Client: The target is a putative bacterial transcriptional regulator of the AraC family: MRDEKRLALLMGLLKDETQAQRAGKAFMLARVTELLFIEAIRSGNALITPGLVRGLEDPRIAQALRLIHQDPARRWTVKSLANGCALSRSTLFERFTEMIGITPMAYLLAWRMALAKQMLCHTGITIAAVAERIGYGSASAFSVAFTRYVGTSPGKYAQQCAGVNNGGGALSTAY

The starting design is a 71-residue minibinder: SDDEVYFVIGLALFMFQAKFFPENFSKKEKKLVDKAYEKLEDIIKNSKDDSIKLLAKIALETYERFVKILQ

How does it sit?

Consultant: Every structure and binding effect here is a prediction, and none of these binders has been made or tested. Binder helices 1 and 3 form the interface. Binder Ala12, Leu13, Phe16, Thr62, Tyr63 and Phe66 surround target Phe37. Nearby, binder Tyr6 lies against target Met11, Lys15, Val53 and Glu57, while binder Arg65 forms a salt bridge with target Glu34. This design is our first baseline, and any mutant that beats the baseline replaces it.

Client: Take Asp3Gln, Phe21Tyr, Ser51Phe and Ile52Gln. Binder Asp3 and Ile52 only graze the target, Phe21 touches target Ile41 and Gly44, and Ser51 hydrogen-bonds to target Thr18 and Lys25. Does this mutant bind more tightly than the baseline?

Consultant: No, it is predicted to bind less tightly. Binder Phe51 gains nonpolar contacts but cannot make serine's hydrogen bonds, Tyr21 just brushes target Ile41, and neither glutamine engages. Those losses may explain it.

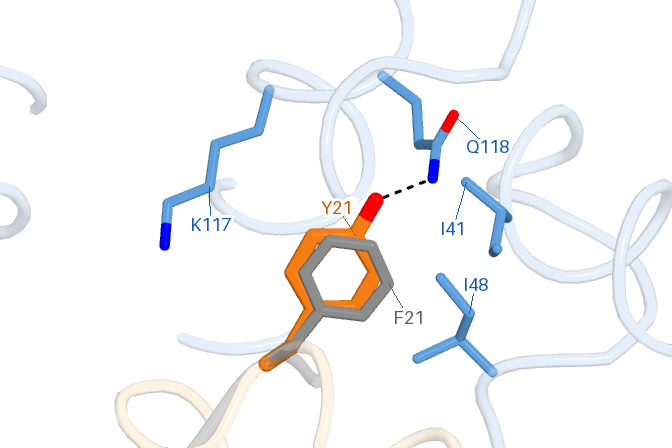
Phe21Tyr near target Ile41 and Ile48, with the old binder overlaid on the new pose, the old side chain gray, the new one orange and target residues blue. The close-ups each come from a single predicted structure, whose polar contacts are dashed; the text counts only contacts that most of the models share.

Client: In Asp3Lys, Phe7Asp, Phe25Tyr and Leu70Phe, the old residues hardly meet the target: binder Asp3 grazes target Arg54, and Phe25 grazes target Lys117. True or false: the mutant binds less tightly.

Consultant: False; predicted binding is tighter, and all four substitutions enter the baseline. Binder Asp7 forms a salt bridge with target Arg54, and Phe70 reaches target Ile41, while Tyr25 stays peripheral. These gains probably outweigh placing binder Lys3 near that same positive arginine.

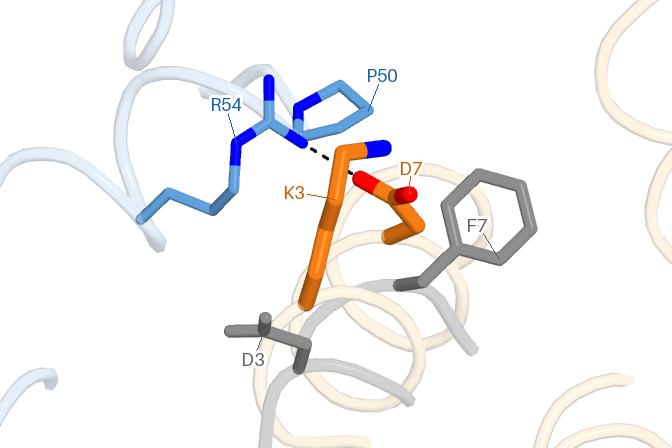
Phe7Asp and Asp3Lys beside target Pro50 and Arg54.

Client: Consider Ile9Tyr, Phe14Tyr, Phe16Val and Phe21His. On the target, Ile9 touches Met11 and Leu14, Phe14 grazes Ile48, Phe16 covers Phe37 and Ile41, and Phe21 meets Ile41 and Gly44. Do they tighten or loosen the complex?

Consultant: Neither; modelled binding is about the same, so the baseline stays. Binder Tyr9 and His21 add hydrogen bonds to target Thr33 and the Ile41 backbone, and Val16 keeps both partners. Binder Tyr14, Tyr63 and Phe70 lose contact, perhaps cancelling the gains.

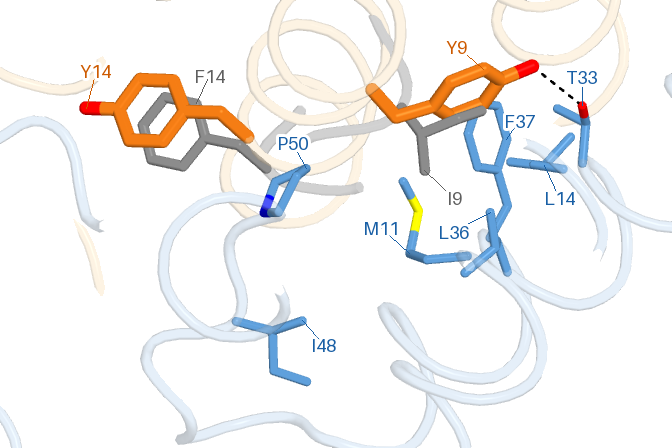
Ile9Tyr and Phe14Tyr with target Met11, Leu14, Thr33, Phe37 and Ile48.

Client: How do Gln17Asp, Tyr25Phe, Arg65Lys and Phe66Tyr compare with the baseline? Binder Gln17 hydrogen-bonds to target Ala40, Ser43 and Ala46, Tyr25 is marginal, Arg65 pairs with target Glu34, and Phe66 covers target Glu34, Phe37 and Ile38.

Consultant: Predicted affinity falls far short. Binder Lys65 keeps the salt bridge, but Tyr66 retains only target Glu34, and Phe25 disengages. Binder Asp17 trades its hydrogen bonds for one to the target Ile48 backbone. Adding charge and a hydroxyl beside nonpolar surface is plausibly costly.

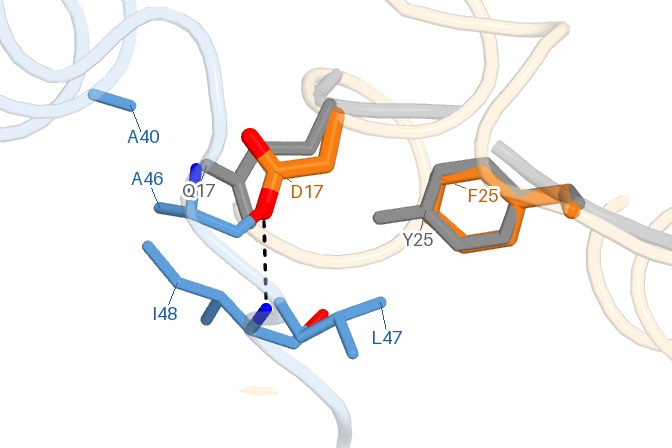
Gln17Asp and Tyr25Phe near target Ala40, Ala46 and Ile48, with the old binder overlaid on the new pose.

Client: Binder Gly10 skims target Thr49, Pro50 and Val53, and Leu13 nestles against target Leu36, Phe37 and Ile48. Do Gly10Ala and Leu13Lys make the binder less effective?

Consultant: Yes, far less effective in the prediction. The binder shifts, Ala10 meets target Leu52, and Lys13 only brushes target Phe37. A charged amine suits that greasy patch poorly, though the added methyl at position 10 may contribute.

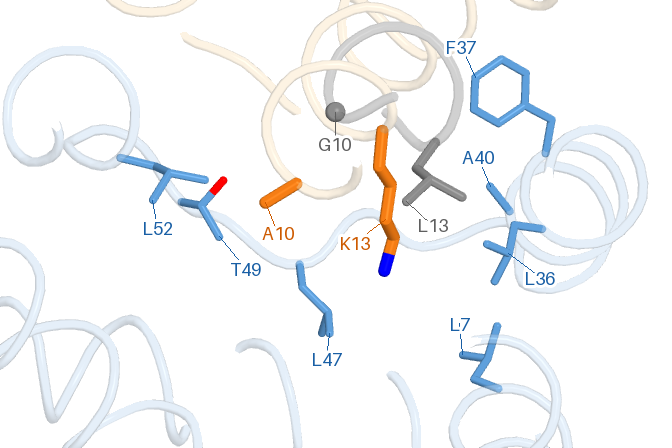
Leu13Lys and Gly10Ala among target Leu36, Phe37, Thr49 and Leu52.

Client: Gly10Leu with Phe66Tyr alters that same glycine and the ring covering target Phe37 and Ile38. Is binding tighter?

Consultant: No, it is computed to be much weaker. Binder Leu10 reaches target Leu52, but Leu13 loses target Ile48 and Gln17 loses backbone hydrogen bonds, suggesting that the bulk pries helix 1 away. Binder Tyr66 again keeps only target Glu34, so either substitution could be responsible.

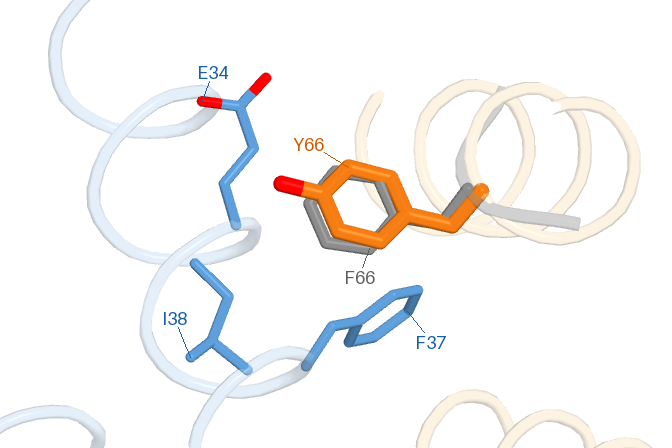
Phe66Tyr beside target Glu34, Phe37 and Ile38, with the old binder overlaid on the new pose.

Client: Take Gln17Met, Glu29Lys, Phe66Leu and Phe70Tyr. Besides the contacts of binder Gln17 and Phe66, Glu29 pairs with target Lys117 and Phe70 touches target Ile41. True or false: this mutant binds less tightly.

Consultant: True, according to the prediction, and the pose moves. Binder Met17 finds nonpolar partners, including target Ala40 and Ile41. However, Lys29 forfeits the salt bridge, Leu66 holds only target Phe37, and Tyr70 disengages. Thinner coverage by helix 3 may be part of the cost.

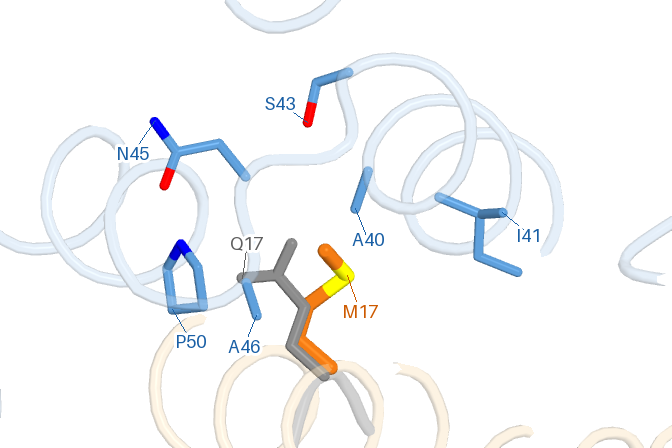
Gln17Met near target Ala40, Ile41, Ala46 and Pro50, with the old binder overlaid on the new pose.

Client: Do Val5Ile, Tyr6Gln, Gln17Leu and Leu54Asn tighten or loosen the complex? On the target, Val5 touches Lys15 and Thr18, Tyr6 spans Met11 to Glu57, Gln17 bonds around Ala40, and Leu54 meets Ala26 and Leu29.

Consultant: They loosen the modelled complex greatly and displace the binder. Its Ile5 keeps both partners, but Gln6 loses target Val53, Arg54 and Glu57, Leu17 touches only target Ala40, and Asn54 scarcely reaches target Leu29. The two new amides probably replace nonpolar packing poorly.

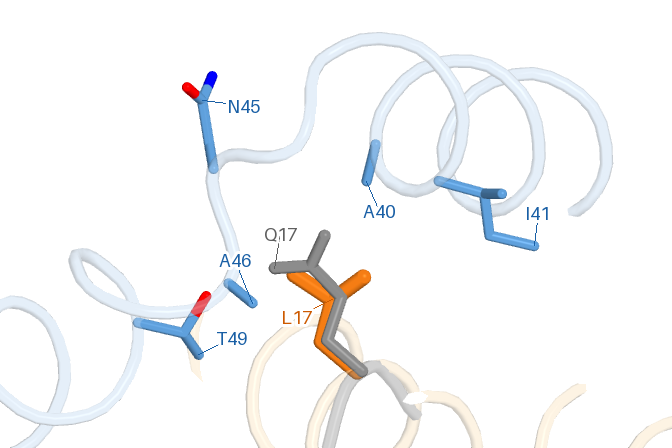
Gln17Leu near target Ala40, Ile41 and Ala46, with the old binder overlaid on the new pose.

Client: How does a mutant with Ser1Ala, Phe21Ile, Glu23Gln and Arg65Lys compare? On the target, Ser1 grazes Gln19, Phe21 meets Ile41 and Gly44, Glu23 contacts Cys121 and Tyr157, and Arg65 pairs with Glu34.

Consultant: It closely matches the baseline in predicted affinity and is not adopted. Binder Ala1 is free, Ile21 keeps target Ile41, Gln23 rests against target Tyr157, and Lys65 preserves the salt bridge. These positions seem tolerant when the main contact survives.

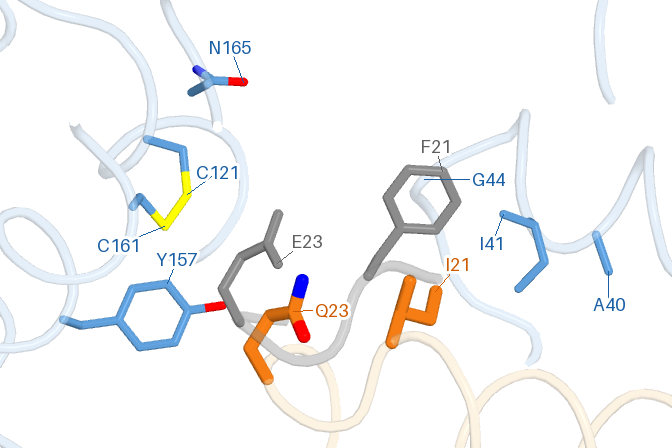
Glu23Gln and Phe21Ile with target Ile41, Gly44, Cys121 and Tyr157.

Client: Binder Tyr6 has broad contacts and a hydrogen bond to target Glu57, and Asp7 pairs with target Arg54. Do Tyr6Gln and Asp7Val make the binder less effective?

Consultant: Yes, predicted binding weakens. Binder Gln6 retains only target Lys15, and Val7 makes no lasting contact. Losing both the ring's packing and the salt bridge is the likely cause.

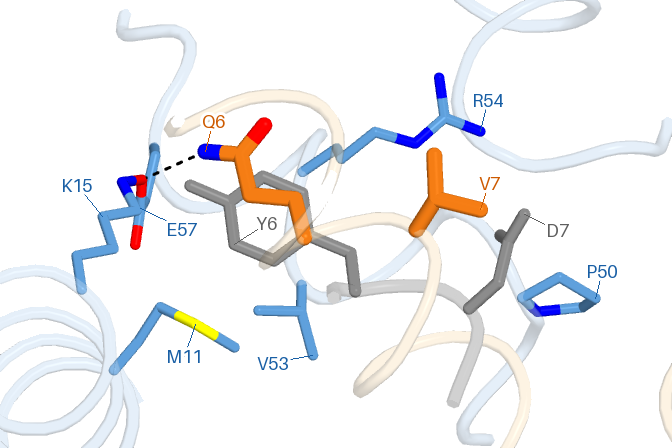
Tyr6Gln and Asp7Val near target Met11, Lys15, Arg54 and Glu57.

Client: Tyr6Ile and Leu54Met replace that tyrosine and the leucine against target Ala26 and Leu29. Does this mutant bind more tightly?

Consultant: No, about as tightly in the model, so the baseline stands. Binder Ile6 keeps the tyrosine's partners without its hydrogen bond, and Met54 adds target Lys25. Set beside the glutamine mutants, this suggests that position 6 needs nonpolar bulk more than a hydroxyl.

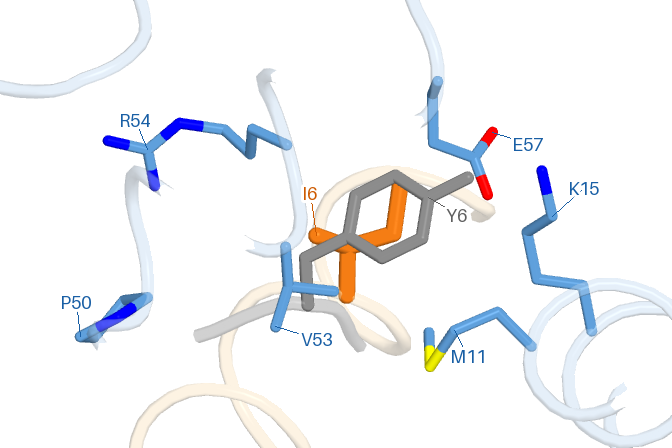
Tyr6Ile among target Met11, Lys15, Val53, Arg54 and Glu57.

Client: Gly10Thr and Tyr25His alter residues with only glancing contacts, near target Pro50 and Ala46 respectively. True or false: the mutant binds less tightly.

Consultant: True, as modelled. Binder Thr10 hydrogen-bonds to the target Pro50 backbone and touches target Val53, yet the pose shifts, and His25 disengages. Alanine, leucine and threonine at position 10 all accompany losses, so space there is probably tight, although none appears alone.

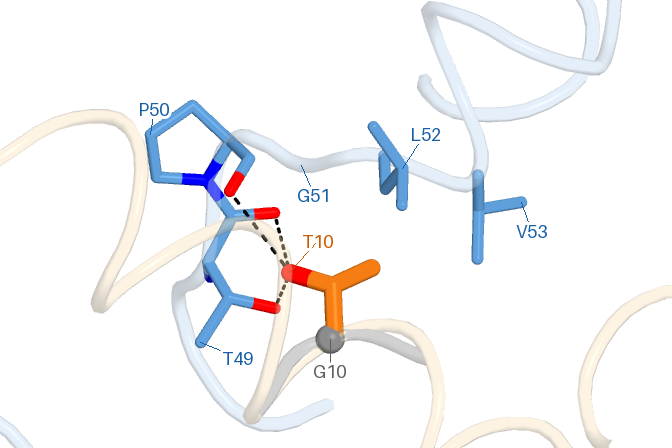
Gly10Thr beside target Thr49, Pro50 and Val53, with the old binder overlaid on the new pose.

Client: Binder Phe16 covers target Phe37 and Ile41, and Ile58 touches target Ala26, Leu29 and Ala30. Do Phe16Ser and Ile58Tyr tighten or loosen the complex?

Consultant: They loosen the predicted complex considerably. Binder Ser16 loses target Ile41, and Tyr58 keeps the same partners, while Leu13 and Thr62 each lose a contact. Serine probably leaves hydrophobic surface uncovered, and the tyrosine may be too bulky for its spot.

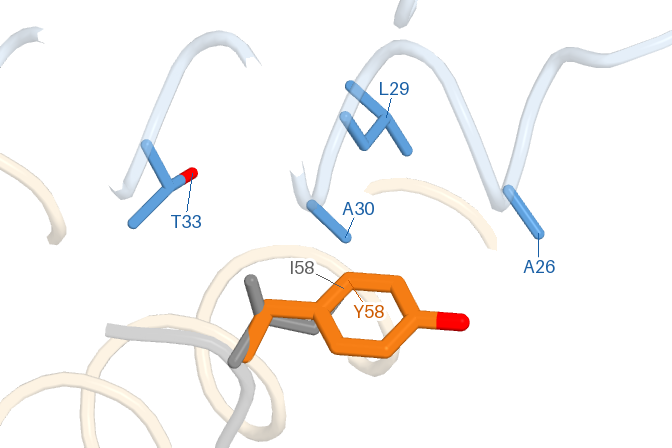
Ile58Tyr against target Ala26, Leu29, Ala30 and Thr33.

Client: How do Asp2Ser and Gln17Ile compare with the baseline? Binder Asp2 contacts target Lys15 and Gln19, and Gln17 has its hydrogen bonds around target Ala40.

Consultant: The mutant outperforms it in predicted affinity, and both substitutions carry forward. Binder Ser2 hydrogen-bonds to target Glu57, Ile17 fits against target Ala40, Ile41 and Ile48, and Tyr25 gains a bond to the target Ile48 backbone. Nonpolar packing apparently can replace glutamine's bonds. Methionine and leucine at 17 appear in weaker mutants, so shape or the accompanying substitutions must matter too.

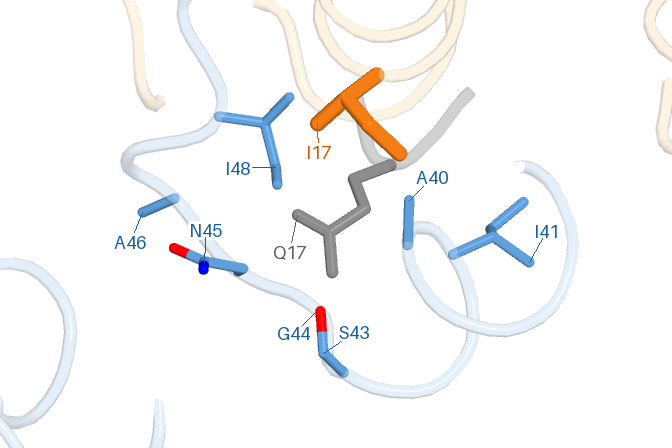
Gln17Ile among target Ala40, Ile41 and Ile48.

Client: Do Phe20Leu, Leu40Ile, Ser51Gln and Val67Phe make the binder less effective? Binder Phe20 grazes target Ile41, Ser51 bonds to target Thr18 and Lys25, and the other two lie off the interface.

Consultant: No, it is predicted to be more effective and becomes the baseline. Binder Gln51 keeps only the bond to target Lys25, and the other new residues make no lasting contact. Binder Phe70 gains target Ile38, but the contacts do not clearly explain the improvement.

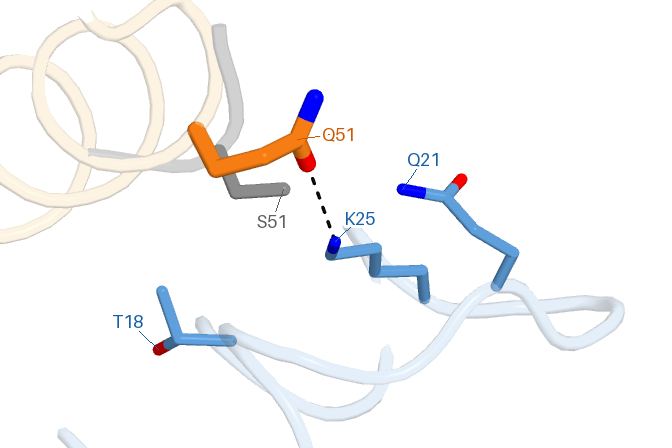
Ser51Gln near target Thr18, Gln21 and Lys25.

Client: Binder Phe14 now rests on target Thr49 and Pro50, and Ile58 on target Leu29, Ala30 and Thr33. Do Phe14Ile and Ile58Ala give tighter binding?

Consultant: No, predicted binding is far weaker. The mutant cannot be placed reliably, so its contacts are unknown. Shrinking two nonpolar side chains plausibly removes support from both interface helices at once.

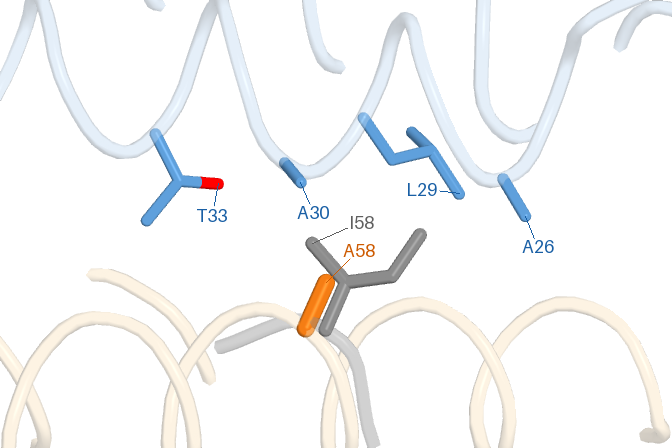
Ile58Ala with target Ala26, Leu29, Ala30 and Thr33.

Client: Glu23Arg and Lys30Leu replace residues with no lasting target contact in this baseline. True or false: the mutant binds less tightly.

Consultant: False; it is expected to bind more tightly, and both substitutions are kept. Binder Arg23 makes backbone hydrogen bonds with target Lys117 and Tyr157 and lies along target Tyr157 and Cys161. Binder Leu30 stays off the interface, so the long arginine's reach is the likelier explanation.

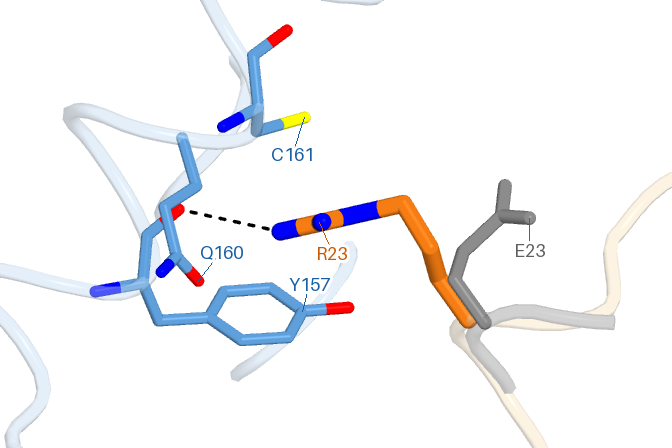
Glu23Arg beside target Tyr157, Gln160 and Cys161.

Client: Do Arg23His and Tyr25Glu tighten or loosen the complex? Binder Arg23 has those contacts, and Tyr25 touches target Leu47 and bonds to the target Ile48 backbone.

Consultant: They loosen the modelled complex. Binder His23 only skims target Cys121, Tyr157 and Cys161, and Glu25 disengages. The loop seems to lose both its footholds.

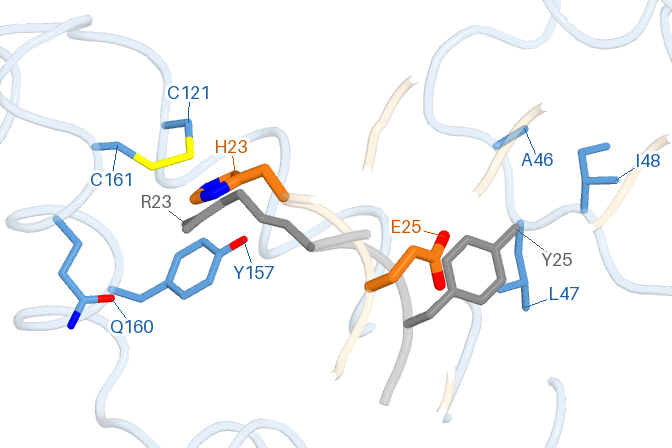
Arg23His and Tyr25Glu near target Leu47, Ile48, Tyr157 and Cys161.

Client: Which design is best overall?

Consultant: The baseline that gains Glu23Arg and Lys30Leu. It has a confidently modelled interface and is predicted to bind far better than the start: SSKEVYDVIGLALFMFIAKLFPRNYSKKELKLVDKAYEKIEDIIKNSKDDQIKLLAKIALETYERFFKIFQ

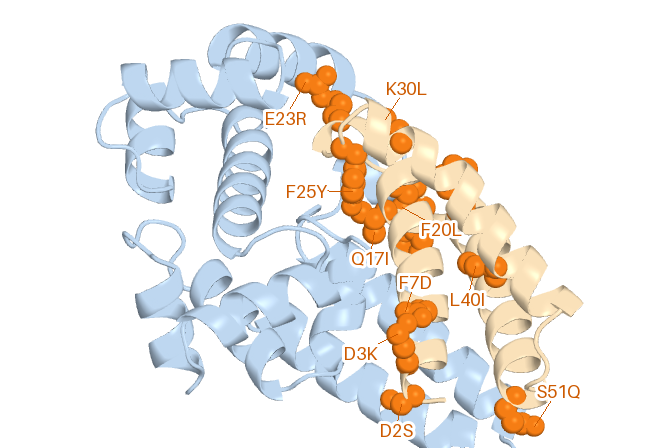
The whole final complex, with the target pale blue, the binder pale orange and side chains that differ from the start as orange spheres.

Client: What does this target want from a binder?

Consultant: The predictions favor hydrophobic coverage of target Leu36, Phe37, Ile38 and Ile41, supplied by binder Leu13, Phe16, Ile17, Phe66 and Phe70. On the binder, they also favor tyrosine or isoleucine at 6, phenylalanine at 14, leucine or methionine at 54, and isoleucine at 58. Around the edges, they favor binder Asp7 near target Arg54, a positive residue at 65 for target Glu34, a hydrogen-bonding residue at 51 for target Lys25, and Arg23 and Tyr25 in the binder's loop.

They disfavor any of the side chains tried in place of binder Gly10, charge at 13 or 17, a small polar residue at 16, glutamine at 6, tyrosine at 66, and large size changes at 58. Since the substitutions come in groups, each preference remains an inference.